Researcher: The target is an archaeal DUF424 family protein: MYVKIHPSGEKEVVAICDEVLIGKKLTQGELELNISESFYKGDKKSVEEVKEIMLASKNLNLVGEETIALAINLKILDKENIIEVCGVEHAQLFSN

The starting antibody Fv, numbered sequentially along each chain (H: and L:, with target residues unprefixed), is: VH: QVHLEESGGGLVKPGGSLRLSCVASGFTFKLFAMSWIRQAPGKGLEWLSYINPLGQFISNADSMKGRFTISRDNARSSLYLQVHSLRVEDTAVYYCARSQSLFFGGGSGSEHWGQGTLVTVSS VL: QSALTQPPSASGTPGQRVTISCSGSSSNIGDDEFHWYQQLPGTAPKLLIYSNDERASGVPDRFSGSRSGTSASLAISGLRSEDEADYYCAADLGFFGAAVFGTGTKVTVL

Modeller: Every structure and outcome here comes from computation rather than measurement.

Researcher: Suppose H:F32L/L:Y50L is introduced. What happens to binding?

Modeller: It likely weakens. In the starting design, our reference, H:F32 rests against E30 and L:Y50 grazes E32. The variant cannot be placed reliably, so contacts don't explain the loss.

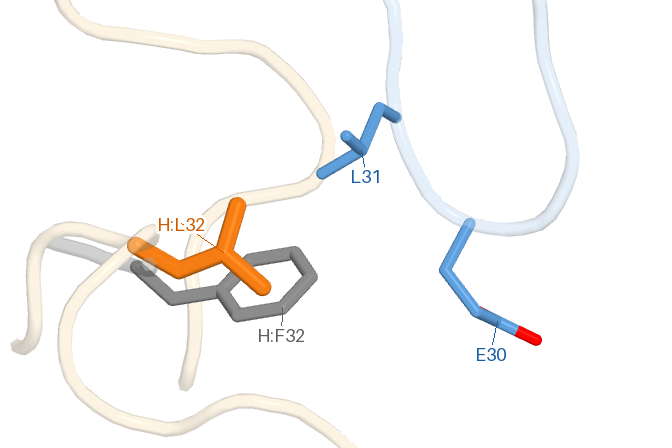
H:F32L near target E30 and L31, with the old side chain gray, the new one orange and target residues blue. The close-ups each come from a single predicted structure, whose polar contacts are dashed; the description keeps to bonds found in a majority of the models.

Researcher: Does H:I58T/L:G97L retain, exceed or fall short of the reference's binding?

Modeller: It is predicted to retain it. H:T58 turns a faint contact with K11 into a backbone hydrogen bond, and L:L97 reaches S8, K11 and E12, which glycine does not. However, L:F96 loses S8 and E12, perhaps cancelling the gain.

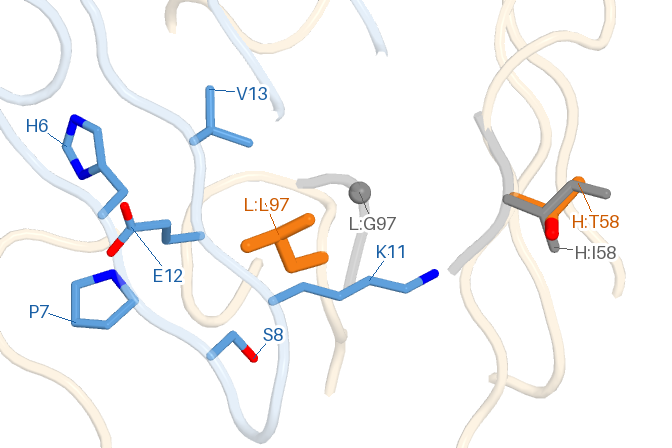
H:I58T/L:G97L near target S8, K11 and E12, with the old binder overlaid on the new pose.

Researcher: Does L:D32S/L:G97L reduce affinity?

Modeller: No, predicted affinity seems steady. Neither L:D32 nor its replacement holds the target. The leucine meets K11, while H:Q100 loses its hydrogen bond to E32.

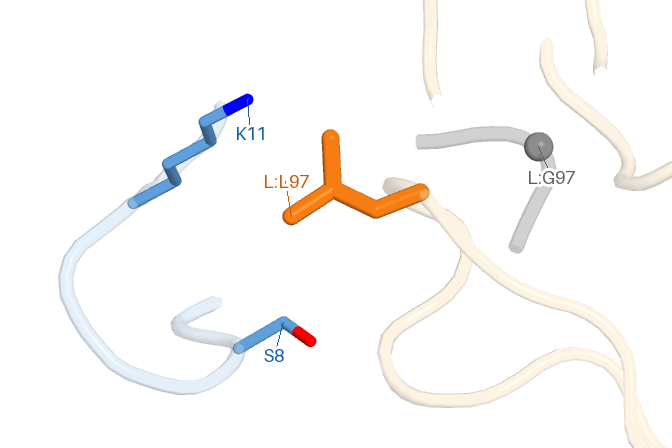
L:G97L near target S8 and K11, with the old binder overlaid on the new pose.

Researcher: Should I prioritize H:G26I/H:F27L?

Modeller: There is no particular reason to; modelled binding is about unchanged. Both original residues only brush E30, and neither replacement makes a lasting contact, so little seems at stake.

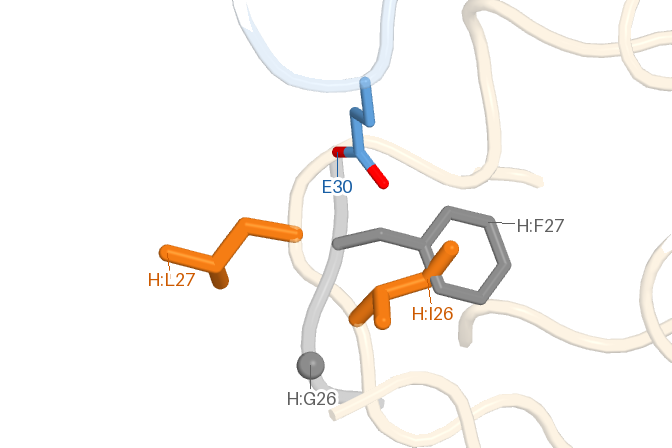
H:G26I/H:F27L near target E30.

Researcher: What happens when the binder carries H:G26S/L:F95G?

Modeller: Binding probably stays level. H:S26 loses a marginal contact with E30. Removing the L:F95 ring reduces its packing against H6 and F39 to light touches, though a new hydrogen bond from L:E33 to S38 may compensate.

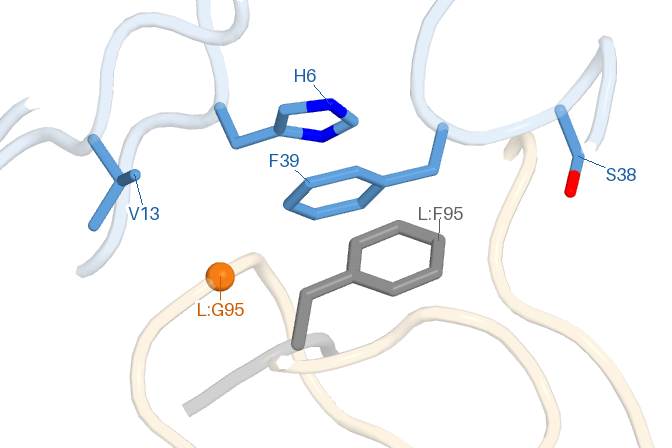
L:F95G near target H6, V13, S38 and F39.

Researcher: Is complex formation favoured or disfavoured by H:F32Y/H:F57W?

Modeller: Neither, in the predictions. The larger H:W57 keeps K11 and F94 and adds N59, but H:Y32 merely skims E30, where phenylalanine sits closely. The starting design remains the reference.

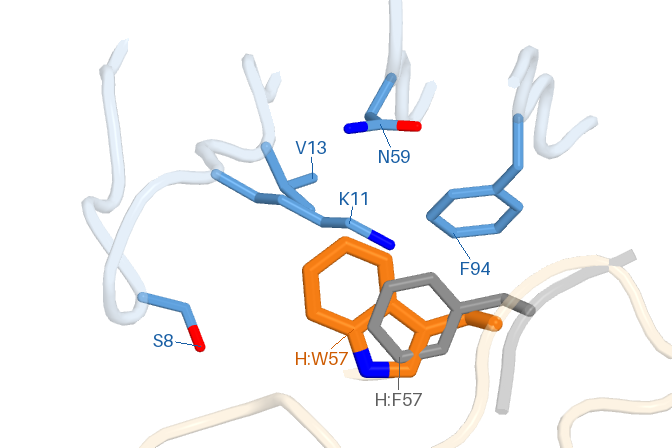
H:F57W near target K11, N59 and F94.

Researcher: Suppose H:L54K/H:F104V is introduced. How does binding respond?

Modeller: It likely improves, and this becomes the reference. Where H:L54 grazes N81, lysine hydrogen-bonds to the backbone of E80. H:V104 gives up the ring's contact with F39 and only brushes N34. The binder repositions, with L:D31 hydrogen-bonding to H6 and L:D32 to S8. These polar contacts may explain the gain, but neither change can be credited alone.

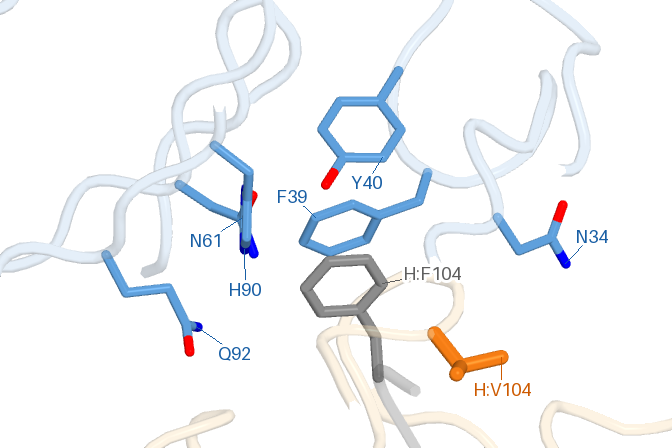
H:F104V near target N34, F39 and Y40.

Researcher: Does H:L31Y/L:D31N match, exceed or fall short of this reference?

Modeller: It matches it in predicted binding. H:Y31 keeps target L31 and adds I83. L:N31 loses the aspartate's hold on H6 and P7, and the shifted binder drops its bonds to E80 and S8. New packing against F94 and S8 may offset that.

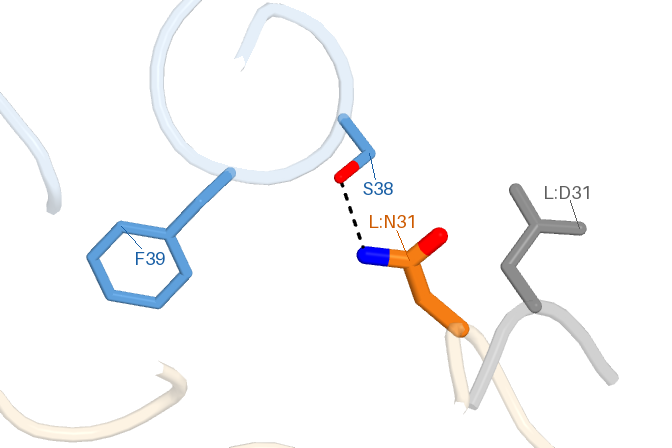
L:D31N near target S38 and F39, with the old binder overlaid on the new pose.

Researcher: Does H:F32R/H:G106I reduce affinity?

Modeller: Yes, computed affinity decreases. Both positions firm up faint contacts: arginine bonds to the E30 backbone and isoleucine lies against F39. But the binder moves, separating H:K54 from E80 and L:D31 from H6. The local gains apparently cost more elsewhere.

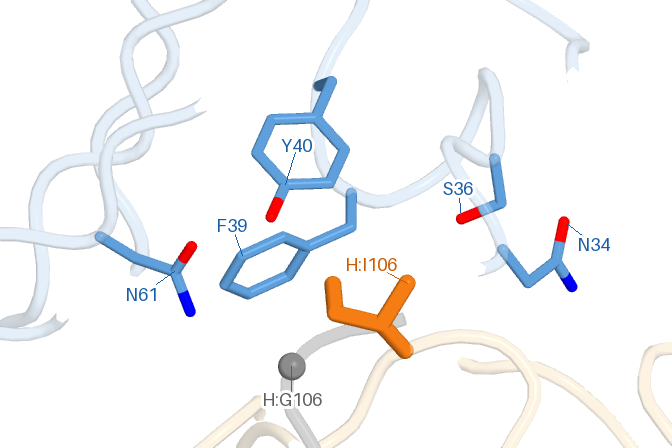
H:G106I near target N34, F39 and Y40.

Researcher: Should I prioritize L:F95L/L:F96W?

Modeller: Not particularly; expected binding is about the same. L:L95 keeps V13 but trades H6 and F39 for Q92. L:W96 keeps N59, leaves F94 and spreads over S8, K11, E12 and V13. This looks like an even exchange of packing.

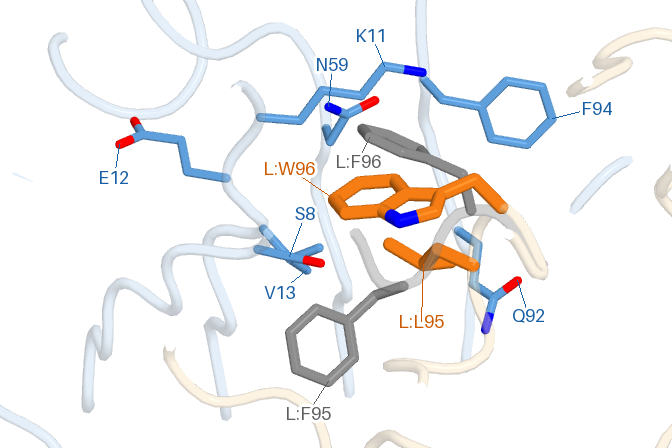
L:F95L/L:F96W near target S8, V13, N59 and Q92.

Researcher: What happens to binding with H:F103I/H:V104S?

Modeller: It probably improves greatly, and both changes join the reference. H:F103 lies against H90 and Q92, whereas isoleucine nestles among target L31, I83 and H90, its backbone bonding to H90 and to the E32 backbone. Where valine only grazes N34, H:S104 hydrogen-bonds to that residue's backbone and fits against target L33 and Y40.

H:S101 also gains a backbone pairing with E32, while H:L102 lets go of target L31 and I83. The smaller side chains plausibly let CDR-H3 lie along the target's strand, as strands pair in a sheet, although their separate contributions are unresolved.

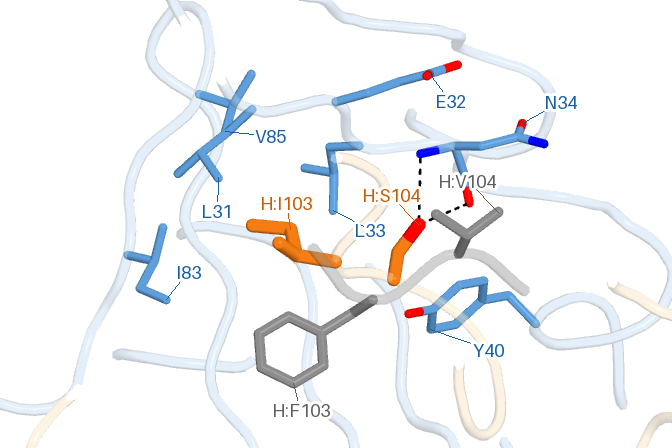
H:F103I/H:V104S near target L31, E32, L33, N34, Y40 and I83.

Researcher: Is complex formation favoured or disfavoured by H:F57L/L:E54D?

Modeller: Strongly disfavoured, as modelled. H:L57 keeps F94 but loses the ring's contact with N96. L:D54 forms a salt bridge with K25, where the reference's glutamate has no stable partner. The binder shifts and H:S101 loses its pairing with E32, which may outweigh that bridge.

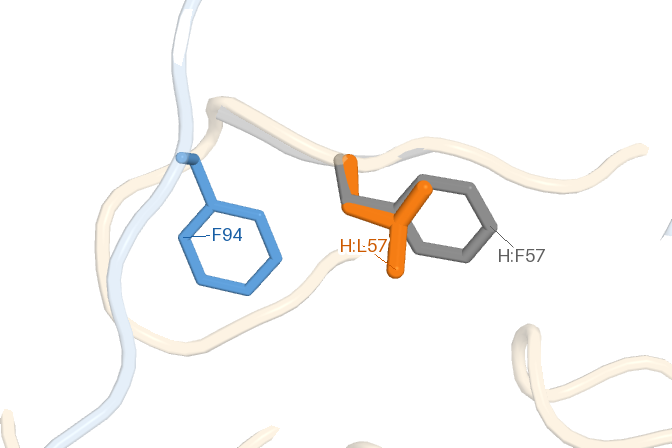
H:F57L near target F94, with the old binder overlaid on the new pose.

Researcher: Suppose H:F27W/H:S101W is introduced. What follows?

Modeller: Binding likely weakens sharply. H:W27 skims E30 just as phenylalanine does. H:W101 abandons serine's bonds to the E30 and E32 backbones and lies against Q92 and F94 in an altered pose. Tryptophan may be too bulky to fit beside the strand.

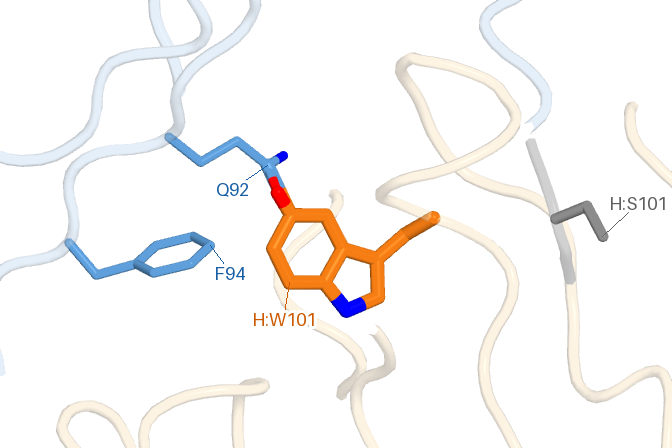
H:S101W near target Q92 and F94, with the old binder overlaid on the new pose.

Researcher: Does H:S104V/L:D32S retain, exceed or fall short of the reference's binding?

Modeller: It is predicted to fall far short. Valine has no hydroxyl to bond to the N34 backbone, and leaves target L33 and Y40 for Q92. L:S32 loses the aspartate's bond to S8, and the pose changes. L:D32S is tolerated in the earlier variant, perhaps because there it has no contact to lose.

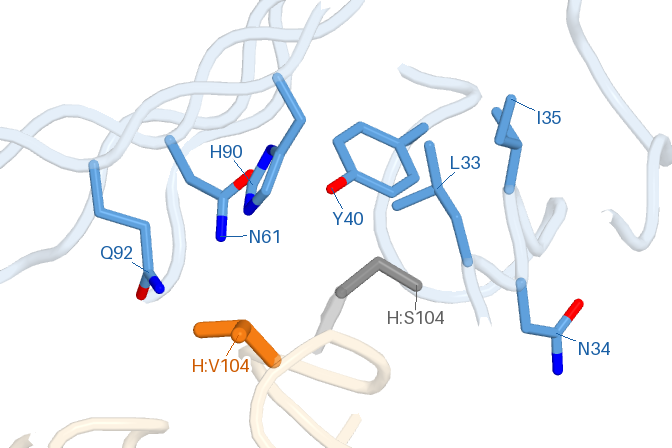
H:S104V near target L33, N34, Y40 and Q92.

Researcher: Does L:F96V/L:G97L reduce affinity?

Modeller: Yes, predicted affinity drops steeply. L:V96 loses the ring's packing against N59 and F94. L:L97 adds contacts with S8, K11, E12 and V13, but the binder moves, breaking the bonds from H:S101 to E30 and L:N28 to G9. Earlier variants tolerate L:G97L, which points to the missing ring, though they start from a different reference.

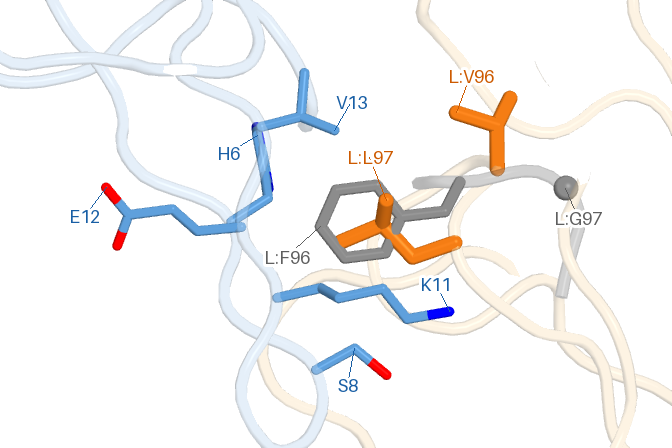
L:F96V/L:G97L near target S8, K11, E12 and V13, with the old binder overlaid on the new pose.

Researcher: Should I prioritize H:S104V/L:A98S?

Modeller: No, deprioritize it; computed binding falls. Valine sits against N34 without serine's hydrogen bond, and the H:G105 backbone loses its bond to Y40. Neither L:A98 nor L:S98 engages the target, so losing H:S104 is the likelier cause.

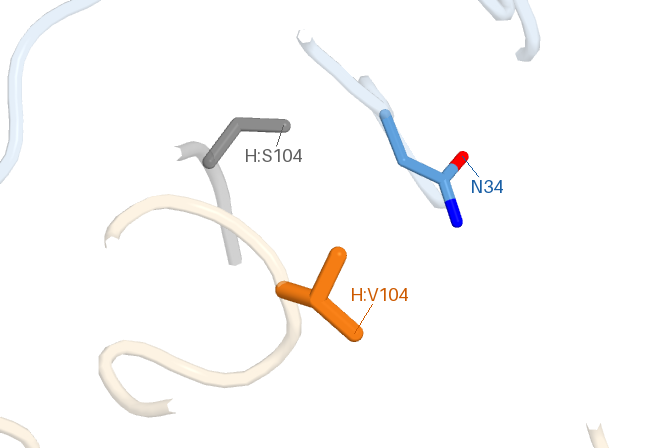
H:S104V near target N34.

Researcher: Which design is best overall?

Modeller: The one carrying H:L54K/H:F103I/H:F104S relative to the start. Its predicted binding is far better, with moderate confidence in the modelled interface. Its sequence is: VH: QVHLEESGGGLVKPGGSLRLSCVASGFTFKLFAMSWIRQAPGKGLEWLSYINPKGQFISNADSMKGRFTISRDNARSSLYLQVHSLRVEDTAVYYCARSQSLISGGGSGSEHWGQGTLVTVSS VL: QSALTQPPSASGTPGQRVTISCSGSSSNIGDDEFHWYQQLPGTAPKLLIYSNDERASGVPDRFSGSRSGTSASLAISGLRSEDEADYYCAADLGFFGAAVFGTGTKVTVL

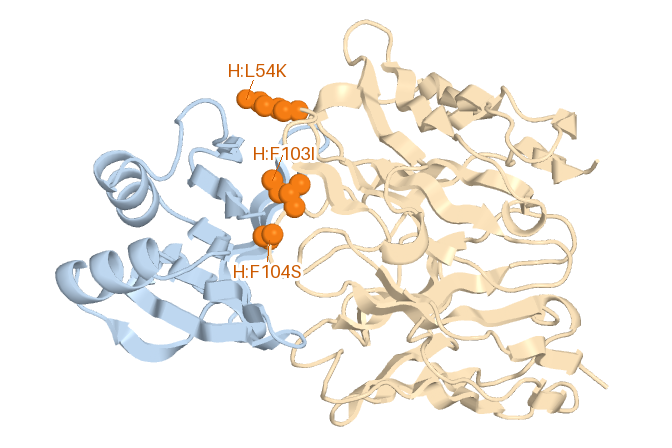
The final complex, with the target pale blue, the binder pale orange and the H:L54K/H:F103I/H:F104S side chains as orange spheres.

Researcher: What does this target want from a binder?

Modeller: The predictions favour a CDR-H3 that hydrogen-bonds along the target backbone from E30 to N34. That means small, polar side chains at H:S101 and H:S104, with a branched hydrophobic one, H:I103, against target L31, I83 and H90.

Around that core, they favour aromatic rings at H:F32 beside E30 and at H:F57 and L:F96 beside F94. Polar support comes from H:K54 to E80, L:D31 to H6 and L:D32 to S8, although one variant sheds those bonds without a clear penalty. The L:F95 ring appears more replaceable.

They disfavour bulk at H:S101, valine in place of H:S104, and smaller aliphatic residues at H:F57 or L:F96, all inferred from paired changes. A new local contact seems a poor trade when it pulls CDR-H3 away from the target's strand.